# Minibinder design review: a TlpA family protein disulfide reductase

The starting design is a 66-residue minibinder that sets its third strand against the loops of a TlpA family protein disulfide reductase from Acidobacteriota. Nothing here has been measured: the structures and the effects on binding are all computed.

Target: MKLLASALLASSLLLTACERNVKPGQIGGVAPDFTVTDSDHSAKLSNFRGKVVVLNFWASWCGPCVAEMPSLQALQEQMPNIQVLAVSTDGDGDAYKRFLDKHRILFLTVRDAQQKSNALYGSYRFPETYIIDRKGVIRRKMIGPQEWTNPEMIDYLSKL

Starting design: RIKVILDGEKELTPEEFLDELREIIKEYDLDNELLEFVEEFMENGEPGEAQYLKLPNGKPYEIKIQ

The two are predicted to dock like this:
């Protein structure tokens, strides 16, 4: 009976060790949950379980962020079963709203001027995008702008 | 040539920015991965490329290769 108890303890240590090696926001880990709220929207990441989430951190003063937005919007339109969730780090709420209106941004974006959400991911370079599967697990991290309607990207997202 | 722009207005030298980034990393207990990324970009970036950061102190930076 004592030898069996020792074996069970060793198994538990292995599971604990695996969990401790996954930093927040890493591929293979559960995406850190958060709620972002601005004057127009409130979004909680875990409310999107069951959908593939494209979590995009951006700012309106970031040229490559702006450059990828047409394809990010086209992605959401082509794939209504996934969820684009963009989170802006813009400090000026009025400039942010004028930017959204001028550029006719229709996908879900919420302003997080305090950087509470991107801080959980250690994401301070923009744009950075996380692909989160239906179970809330991070599958990819994309650094820099993407062509979101690229056939390889569409195929990848469709298979998650 | 590397140009760093703070808050869209103030130009910093690469050395001034790296010193500030090291202080921010220490103050906010950040991973050194961000410093390594910036150093790699400064050394290996192509003319016309830029990186856009907003650090935990709330300050926005643009790093441009000219």
């Amino acid at each position: 009976m004592k030898l069996l108890a020792s074996a069970l303890l060793a198994s538990s240590l292995l599971l604990t060790a695996c969990e401790r090696n996954v930093k927040p926001g890493q591929i293979g880990g559960v995406a850190p949950d958060f709620t972002v709220t601005d004057s127009d929207h409130s979004a909680k990441l875990s409310n999107f379980r069951g959908k593939v989430v494209v979590l995009n951190f951006w700012a309106s003063w970031c040229g490559p962020c702006v450059a990828e937005m047409p394809s990010l919007q086209a992605l959401q339109e082509q794939m209504p079963n996934i969820q684009v969730l963009a989170v802006s780090t813009d400090g000026d709420g009025d400039a942010y709203k004028r930017f959204l209106d001028k550029h006719r941004i229709l996908f879900l974006t919420v302003r997080d001027a305090q950087q509470k959400s991107n801080a959980l991911y250690g994401s301070y370079r923009f744009p950075e995008t996380y692909i989160i599967d239906r179970k809330g697990v991070i599958r990819r991290k994309m650094i820099g702008p993407q062509e979101w309607t690229n056939p390889e990207m569409i195929d990848y997202l469709s298979k998650l | 040539r590397i140009k760093v722009i703070l808050d869209g207005e103030k130009e910093l030298t690469p050395e001034e920015f790296l010193d500030e980034l090291r202080e921010i990393i220490k103050e906010y207990d950040l991973d050194n991965e961000l410093l390594e990324f910036v150093e790699e970009f400064m050394e290996n970036g192509e003319p016309g490329e830029a990186q856009y950061l907003k650090l935990p102190n709330g300050k926005p930076y643009e790093i441009k290769i000219q």

On that strand, binder Y52 and K54 make backbone hydrogen bonds with target F126 and Y124, respectively, while their side chains touch target W61. Binder L30 and P56 rest against target Y124, and L34 and F37 of the second helix lie against target R125. Binder D31 forms a salt bridge with target K23.

Mutations are always in the binder, and each variant is compared with the working design, the best so far.

## 1. K10G/L55F

With K10G/L55F, the binder is predicted to bind about equally well. Position 10, on the second strand, has no lasting target contact as either residue. F55 keeps the backbone hydrogen bond to target Q115 and adds contact with target Y124, without apparent benefit. Neither mutation is kept.

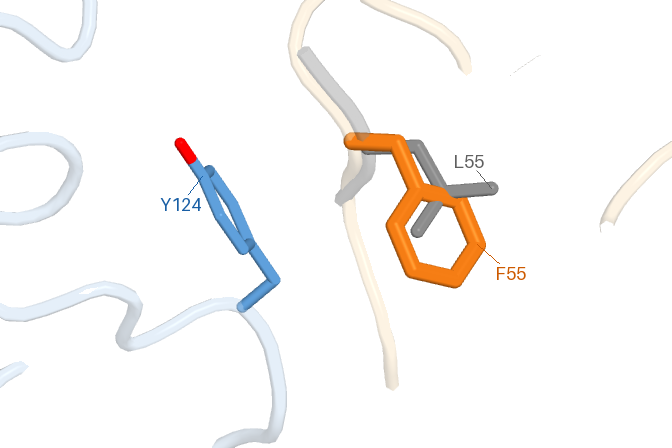
L55F beside target Y124, with the old side chain gray, the new one orange and target residues blue. Each close-up shows one of several predicted models, with close polar atoms joined by dashes; the text follows the consensus of the predictions, so the two can differ.

## 2. P56Y

For predicted binding, P56Y is very harmful. The loop proline lies against target Y124, whereas the tyrosine variant cannot be placed reliably. Proline's compact ring and restricted backbone may shape this turn in a way tyrosine cannot.

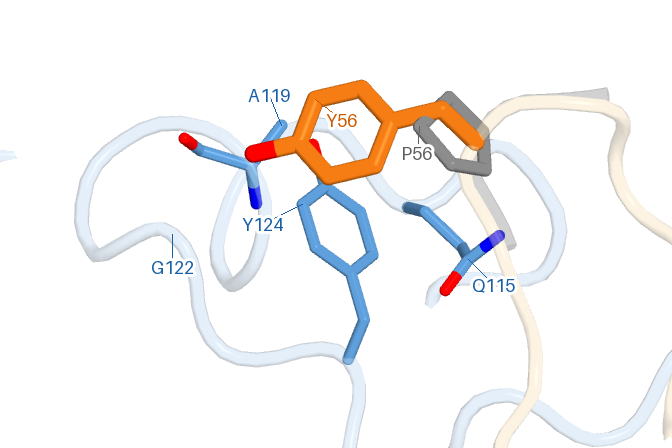
P56Y overlaid on the earlier pose, near target Q115, A119 and Y124.

## 3. Y52S/Y61L

With Y52S/Y61L, the binder likely ranks far below the working design, and its placement is uncertain. Serine removes the ring that covers target W61, C62 and P64. Binder Y61, on the fourth strand, only grazes target W61. Either substitution could be responsible.

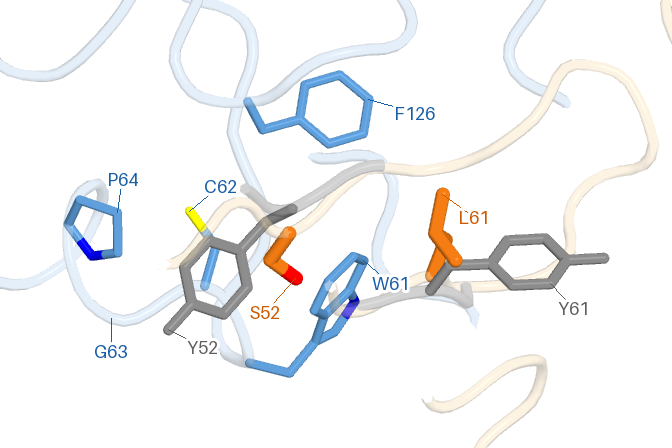
Y52S/Y61L overlaid on the earlier pose, with target W61, C62, P64 and F126.

## 4. Y61V

If Y61V is made, the binder is expected to bind far worse, with no dependable pose. The tyrosine's marginal target contact does not explain this. It may instead support the binder's own fold, a role that valine, and perhaps leucine, fills poorly.

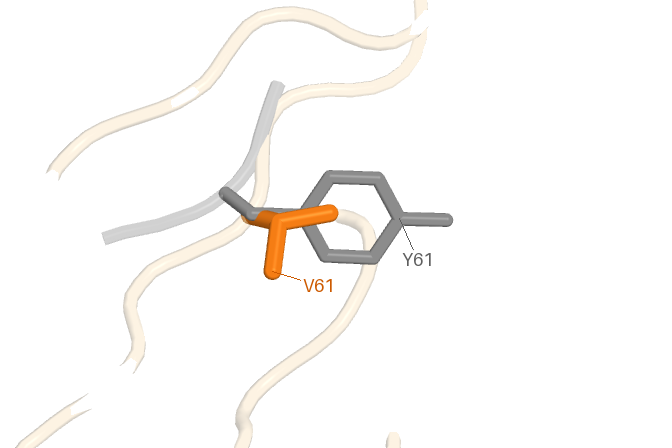
Y61V, with no target residue near enough to be drawn.

## 5. K54Q

K54Q is predicted to benefit binding. Lysine lies among target W61, Q115 and F126 and hydrogen-bonds to the backbone of target T89. Glutamine keeps that packing and the backbone pairing with target Y124, and hydrogen-bonds to T89 and Q115, although binder L55 loses its bond to Q115. A neutral amide that both donates and accepts hydrogen bonds plausibly suits this partly polar pocket better than a charge. K54Q enters the working design.

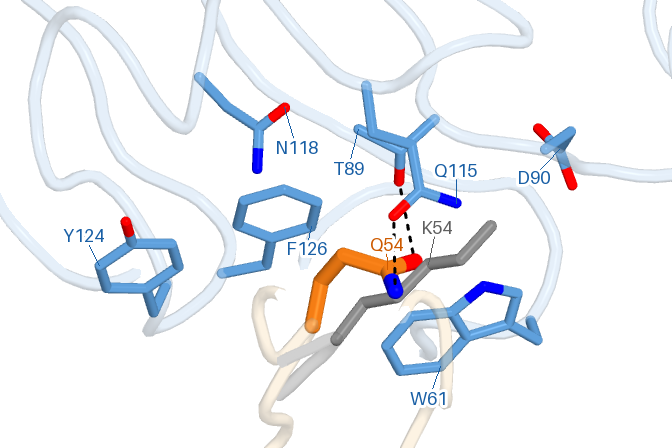
K54Q among target W61, T89, Q115, Y124 and F126.

## 6. F37Q

With F37Q, the binder likely ranks below the working design. The helix glutamine still touches target R125 and adds a hydrogen bond to it, as does binder Q51. Binder L55 gains contact with target Y124, but Q54 loses its bond to target Q115. The new polar contacts apparently do not make up for losing an aromatic face beside the arginine.

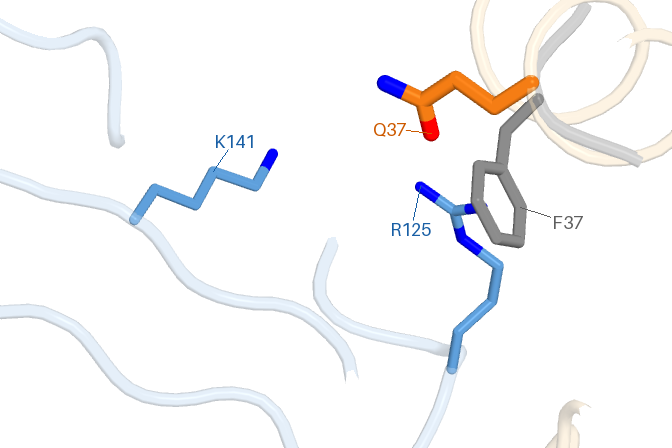
F37Q near target R125 and K141, with the old binder overlaid on the new pose.

## 7. Y52Q

If Y52Q is made, predicted binding is far worse. Glutamine reaches the same target residues, W61, C62 and P64, and keeps the backbone bond to target F126. The difference probably lies in the quality of the packing: a flexible polar chain covers this largely nonpolar patch less well than a flat ring.

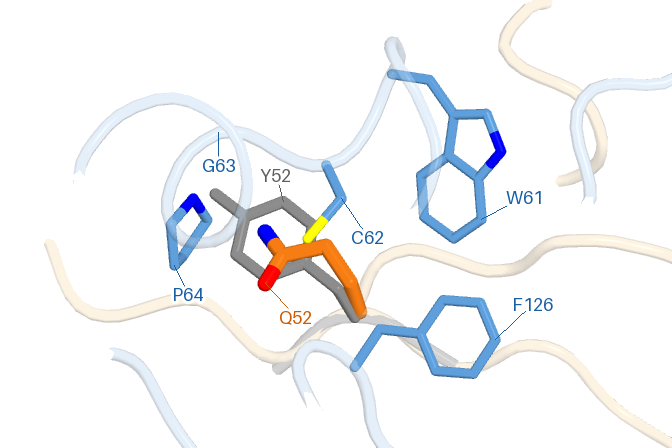
Y52Q against target W61, C62, P64 and F126.

## 8. P60R

In the prediction, P60R is beneficial. Both residues touch target W61 from the fourth strand, but arginine could offer the indole a cation–π interaction or relax the binder's backbone. Nearby, binder Q54 gains hydrogen bonds to W61 and the backbone of target T89, while giving up its packing against T89 and its bond to target Q115. Binder L55 regains its backbone bond to Q115. P60R joins K54Q in the working design.

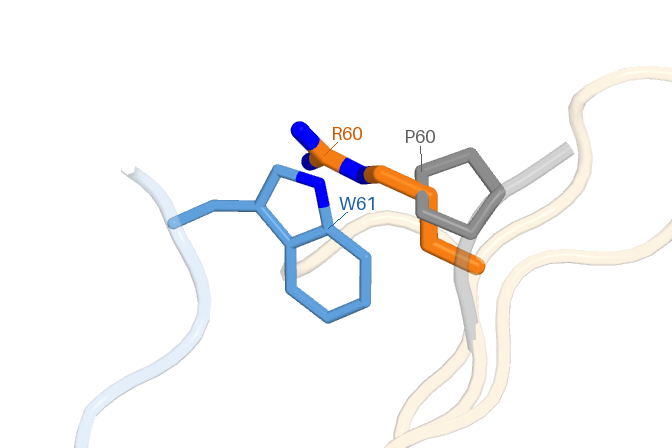
P60R beside target W61.

## 9. L53Q/L55F

With L53Q/L55F, the binder likely falls far below the working design. Q53 still meets target R125, and F55 retains leucine's contacts with target Q115 and Y124. Binder F37 picks up target I143, but Q54 loses its bonds to target W61 and the T89 backbone. Since L55F was tolerated in variant 1, the polar residue at 53 is the likelier cause, though it is not tested alone.

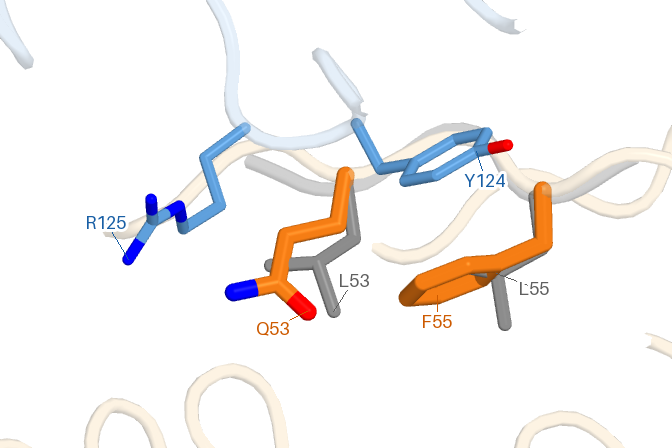
L53Q/L55F beside target Y124 and R125.

## 10. L53F/Q54M

If L53F/Q54M is made, the binder is expected to bind much more weakly. F53 stays against target R125, but binder L34 loses contact with that arginine. Methionine occupies the pocket without glutamine's hydrogen bonds to target W61 and T89, and binder L55 loses its bond to target Q115. Crowding at 53 and lost polar bonds at 54 are both plausible causes.

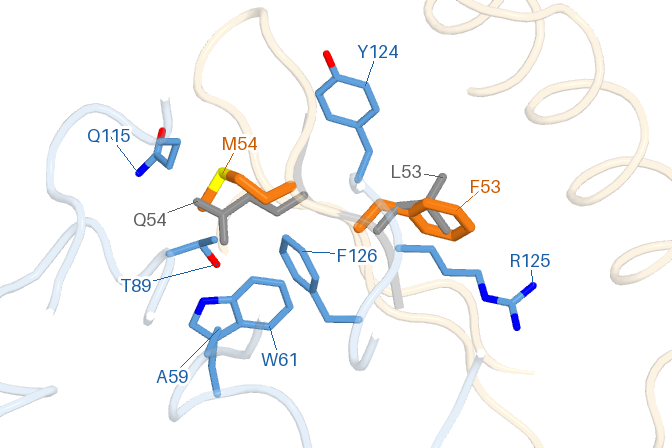
L53F/Q54M with target W61, T89, Q115, R125 and F126.

## 11. F37Y/P56M

For modelled binding, F37Y/P56M is very harmful, and no reliable pose emerges. One mutation adds a hydroxyl to the ring beside target R125, and the other removes the proline beside target Y124. The result fits a need for proline at 56, as in variant 2, but F37Y may contribute.

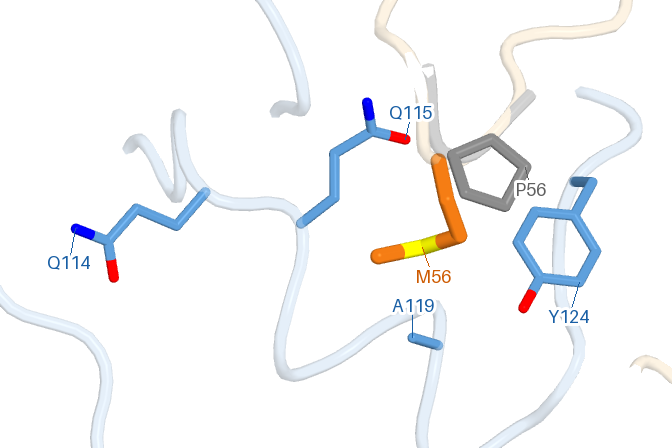
P56M near target Q114, Q115, A119 and Y124.

## 12. L53A/R60K

With L53A/R60K, the binder likely ranks far below the working design. Where leucine sits against target R125, alanine only brushes target W61, Y124 and R125, and binder L55 loses contact with Y124. K60 preserves the charge and the W61 contact. Lost bulk at 53 seems the stronger explanation, although the two effects cannot be separated.

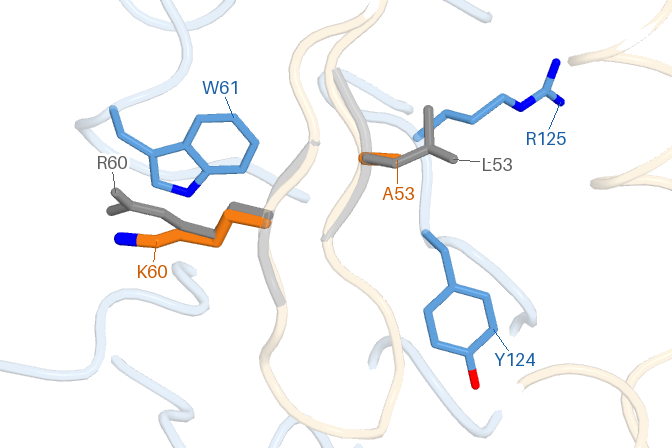
L53A/R60K with target W61, Y124 and R125.

## 13. Y52D/R60Y

If Y52D/R60Y is made, binding is predicted to be far worse, and the binder has no trustworthy placement. Aspartate replaces the ring over target W61, C62 and P64 with a short, charged group, while Y60 removes the cation beside W61. Given variant 7, the change at 52 could suffice, so little can be concluded about Y60.

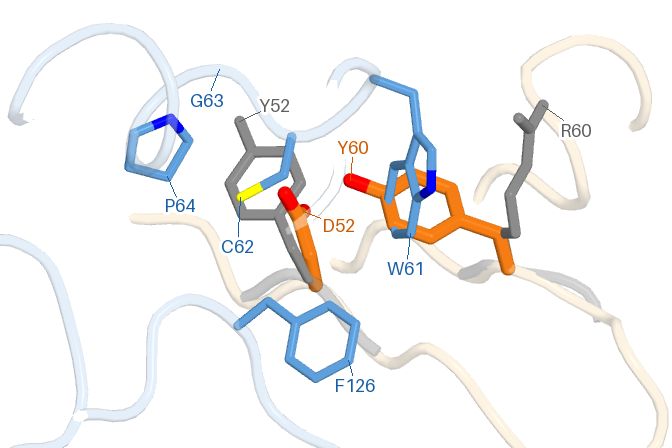
Y52D/R60Y overlaid on the earlier pose, with target W61, C62, P64 and F126.

## 14. Y52E/L53Q

Y52E/L53Q is predicted to do great harm to binding, again leaving the pose unresolved. Two adjacent strand residues become more polar, one facing target W61, C62 and P64, the other target R125. Burying these groups is probably costly, though the share of each is unknown.

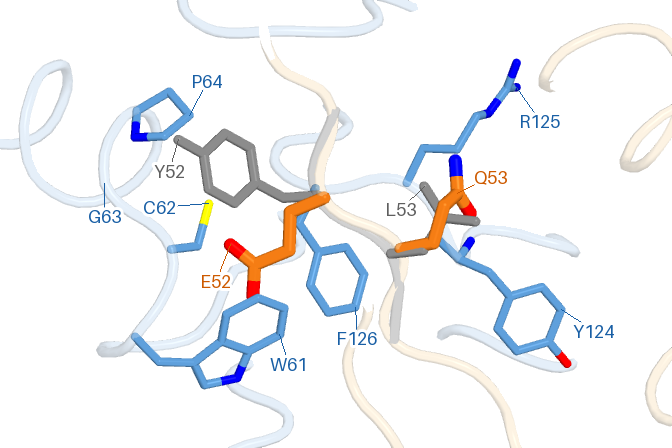
Y52E/L53Q overlaid on the earlier pose, with target W61, C62, P64 and R125.

## 15. Q54Y

With Q54Y, the binder likely ranks far below the working design and cannot be positioned with confidence. The amide that bonds to target W61 and T89 is gone. A rigid ring is probably too bulky for a pocket that accommodates the slimmer lysine and glutamine.

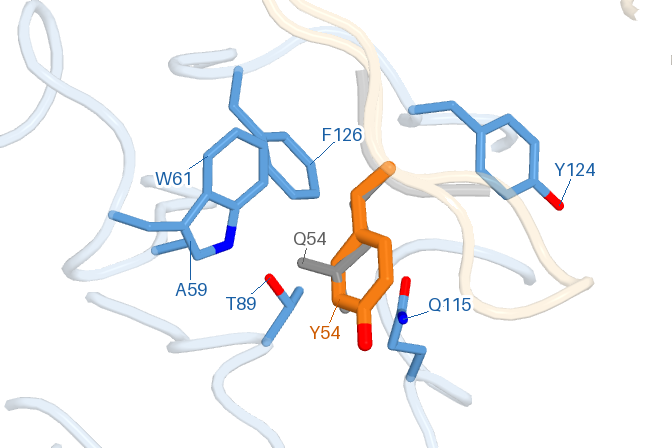
Q54Y among target A59, W61, T89, Q115 and F126.

## 16. L30I/Q51E

If L30I/Q51E is made, the binder is expected to bind better. In the loop, I30 keeps leucine's contact with target Y124. On the third strand, Q51 has no persistent target contact, whereas E51 forms a salt bridge with target R125. Binder Q54 also trades its bond to the target T89 backbone for packing against that residue. The new charge pair is an appealing explanation, but neither mutation is isolated. Both are kept.

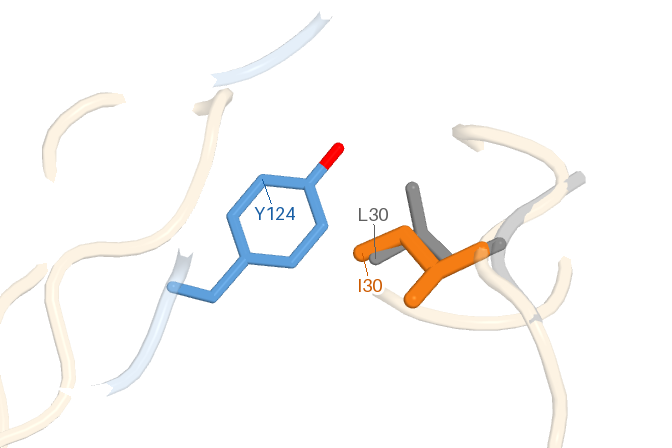
L30I beside target Y124.

## What this target wants from a binder

The best design carries L30I/Q51E/K54Q/P60R. It is predicted to bind far better than the starting design, and its interface is modelled with confidence.

Final design: RIKVILDGEKELTPEEFLDELREIIKEYDIDNELLEFVEEFMENGEPGEAEYLQLPNGKRYEIKIQ

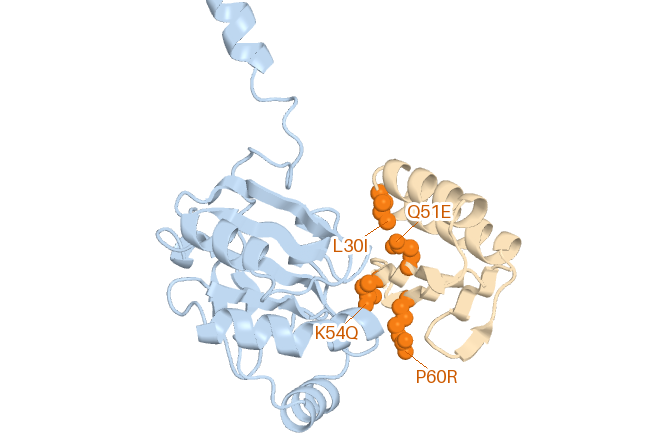
The final complex, with the target pale blue, the binder pale orange and the side chains that differ from the start as orange spheres.

The predictions favor a strand whose backbone pairs with target Y124 and F126. It should present a tyrosine ring at binder position 52 to target W61, C62 and P64, and a glutamine at 54 to hydrogen-bond with target W61 and T89. Arginine is preferred to proline at binder position 60, beside W61.

Around target R125, the favored arrangement combines nonpolar binder residues L34, F37 and L53 with an acid at 51, although that acid is tested only together with L30I. Target Y124 is met by binder I30, L34, L55 and P56. Binder D31 and E33 pair with target K23, but neither is varied.

The predictions argue against small or flexible polar residues at binder position 52, tyrosine at 54, glutamine at 37, and replacing P56 or Y61, even though Y61 hardly meets the target. Changes to L53 also look risky, though each comes with a second mutation. As F37Q shows, new hydrogen bonds need not improve predicted binding when they come at the cost of an aromatic contact.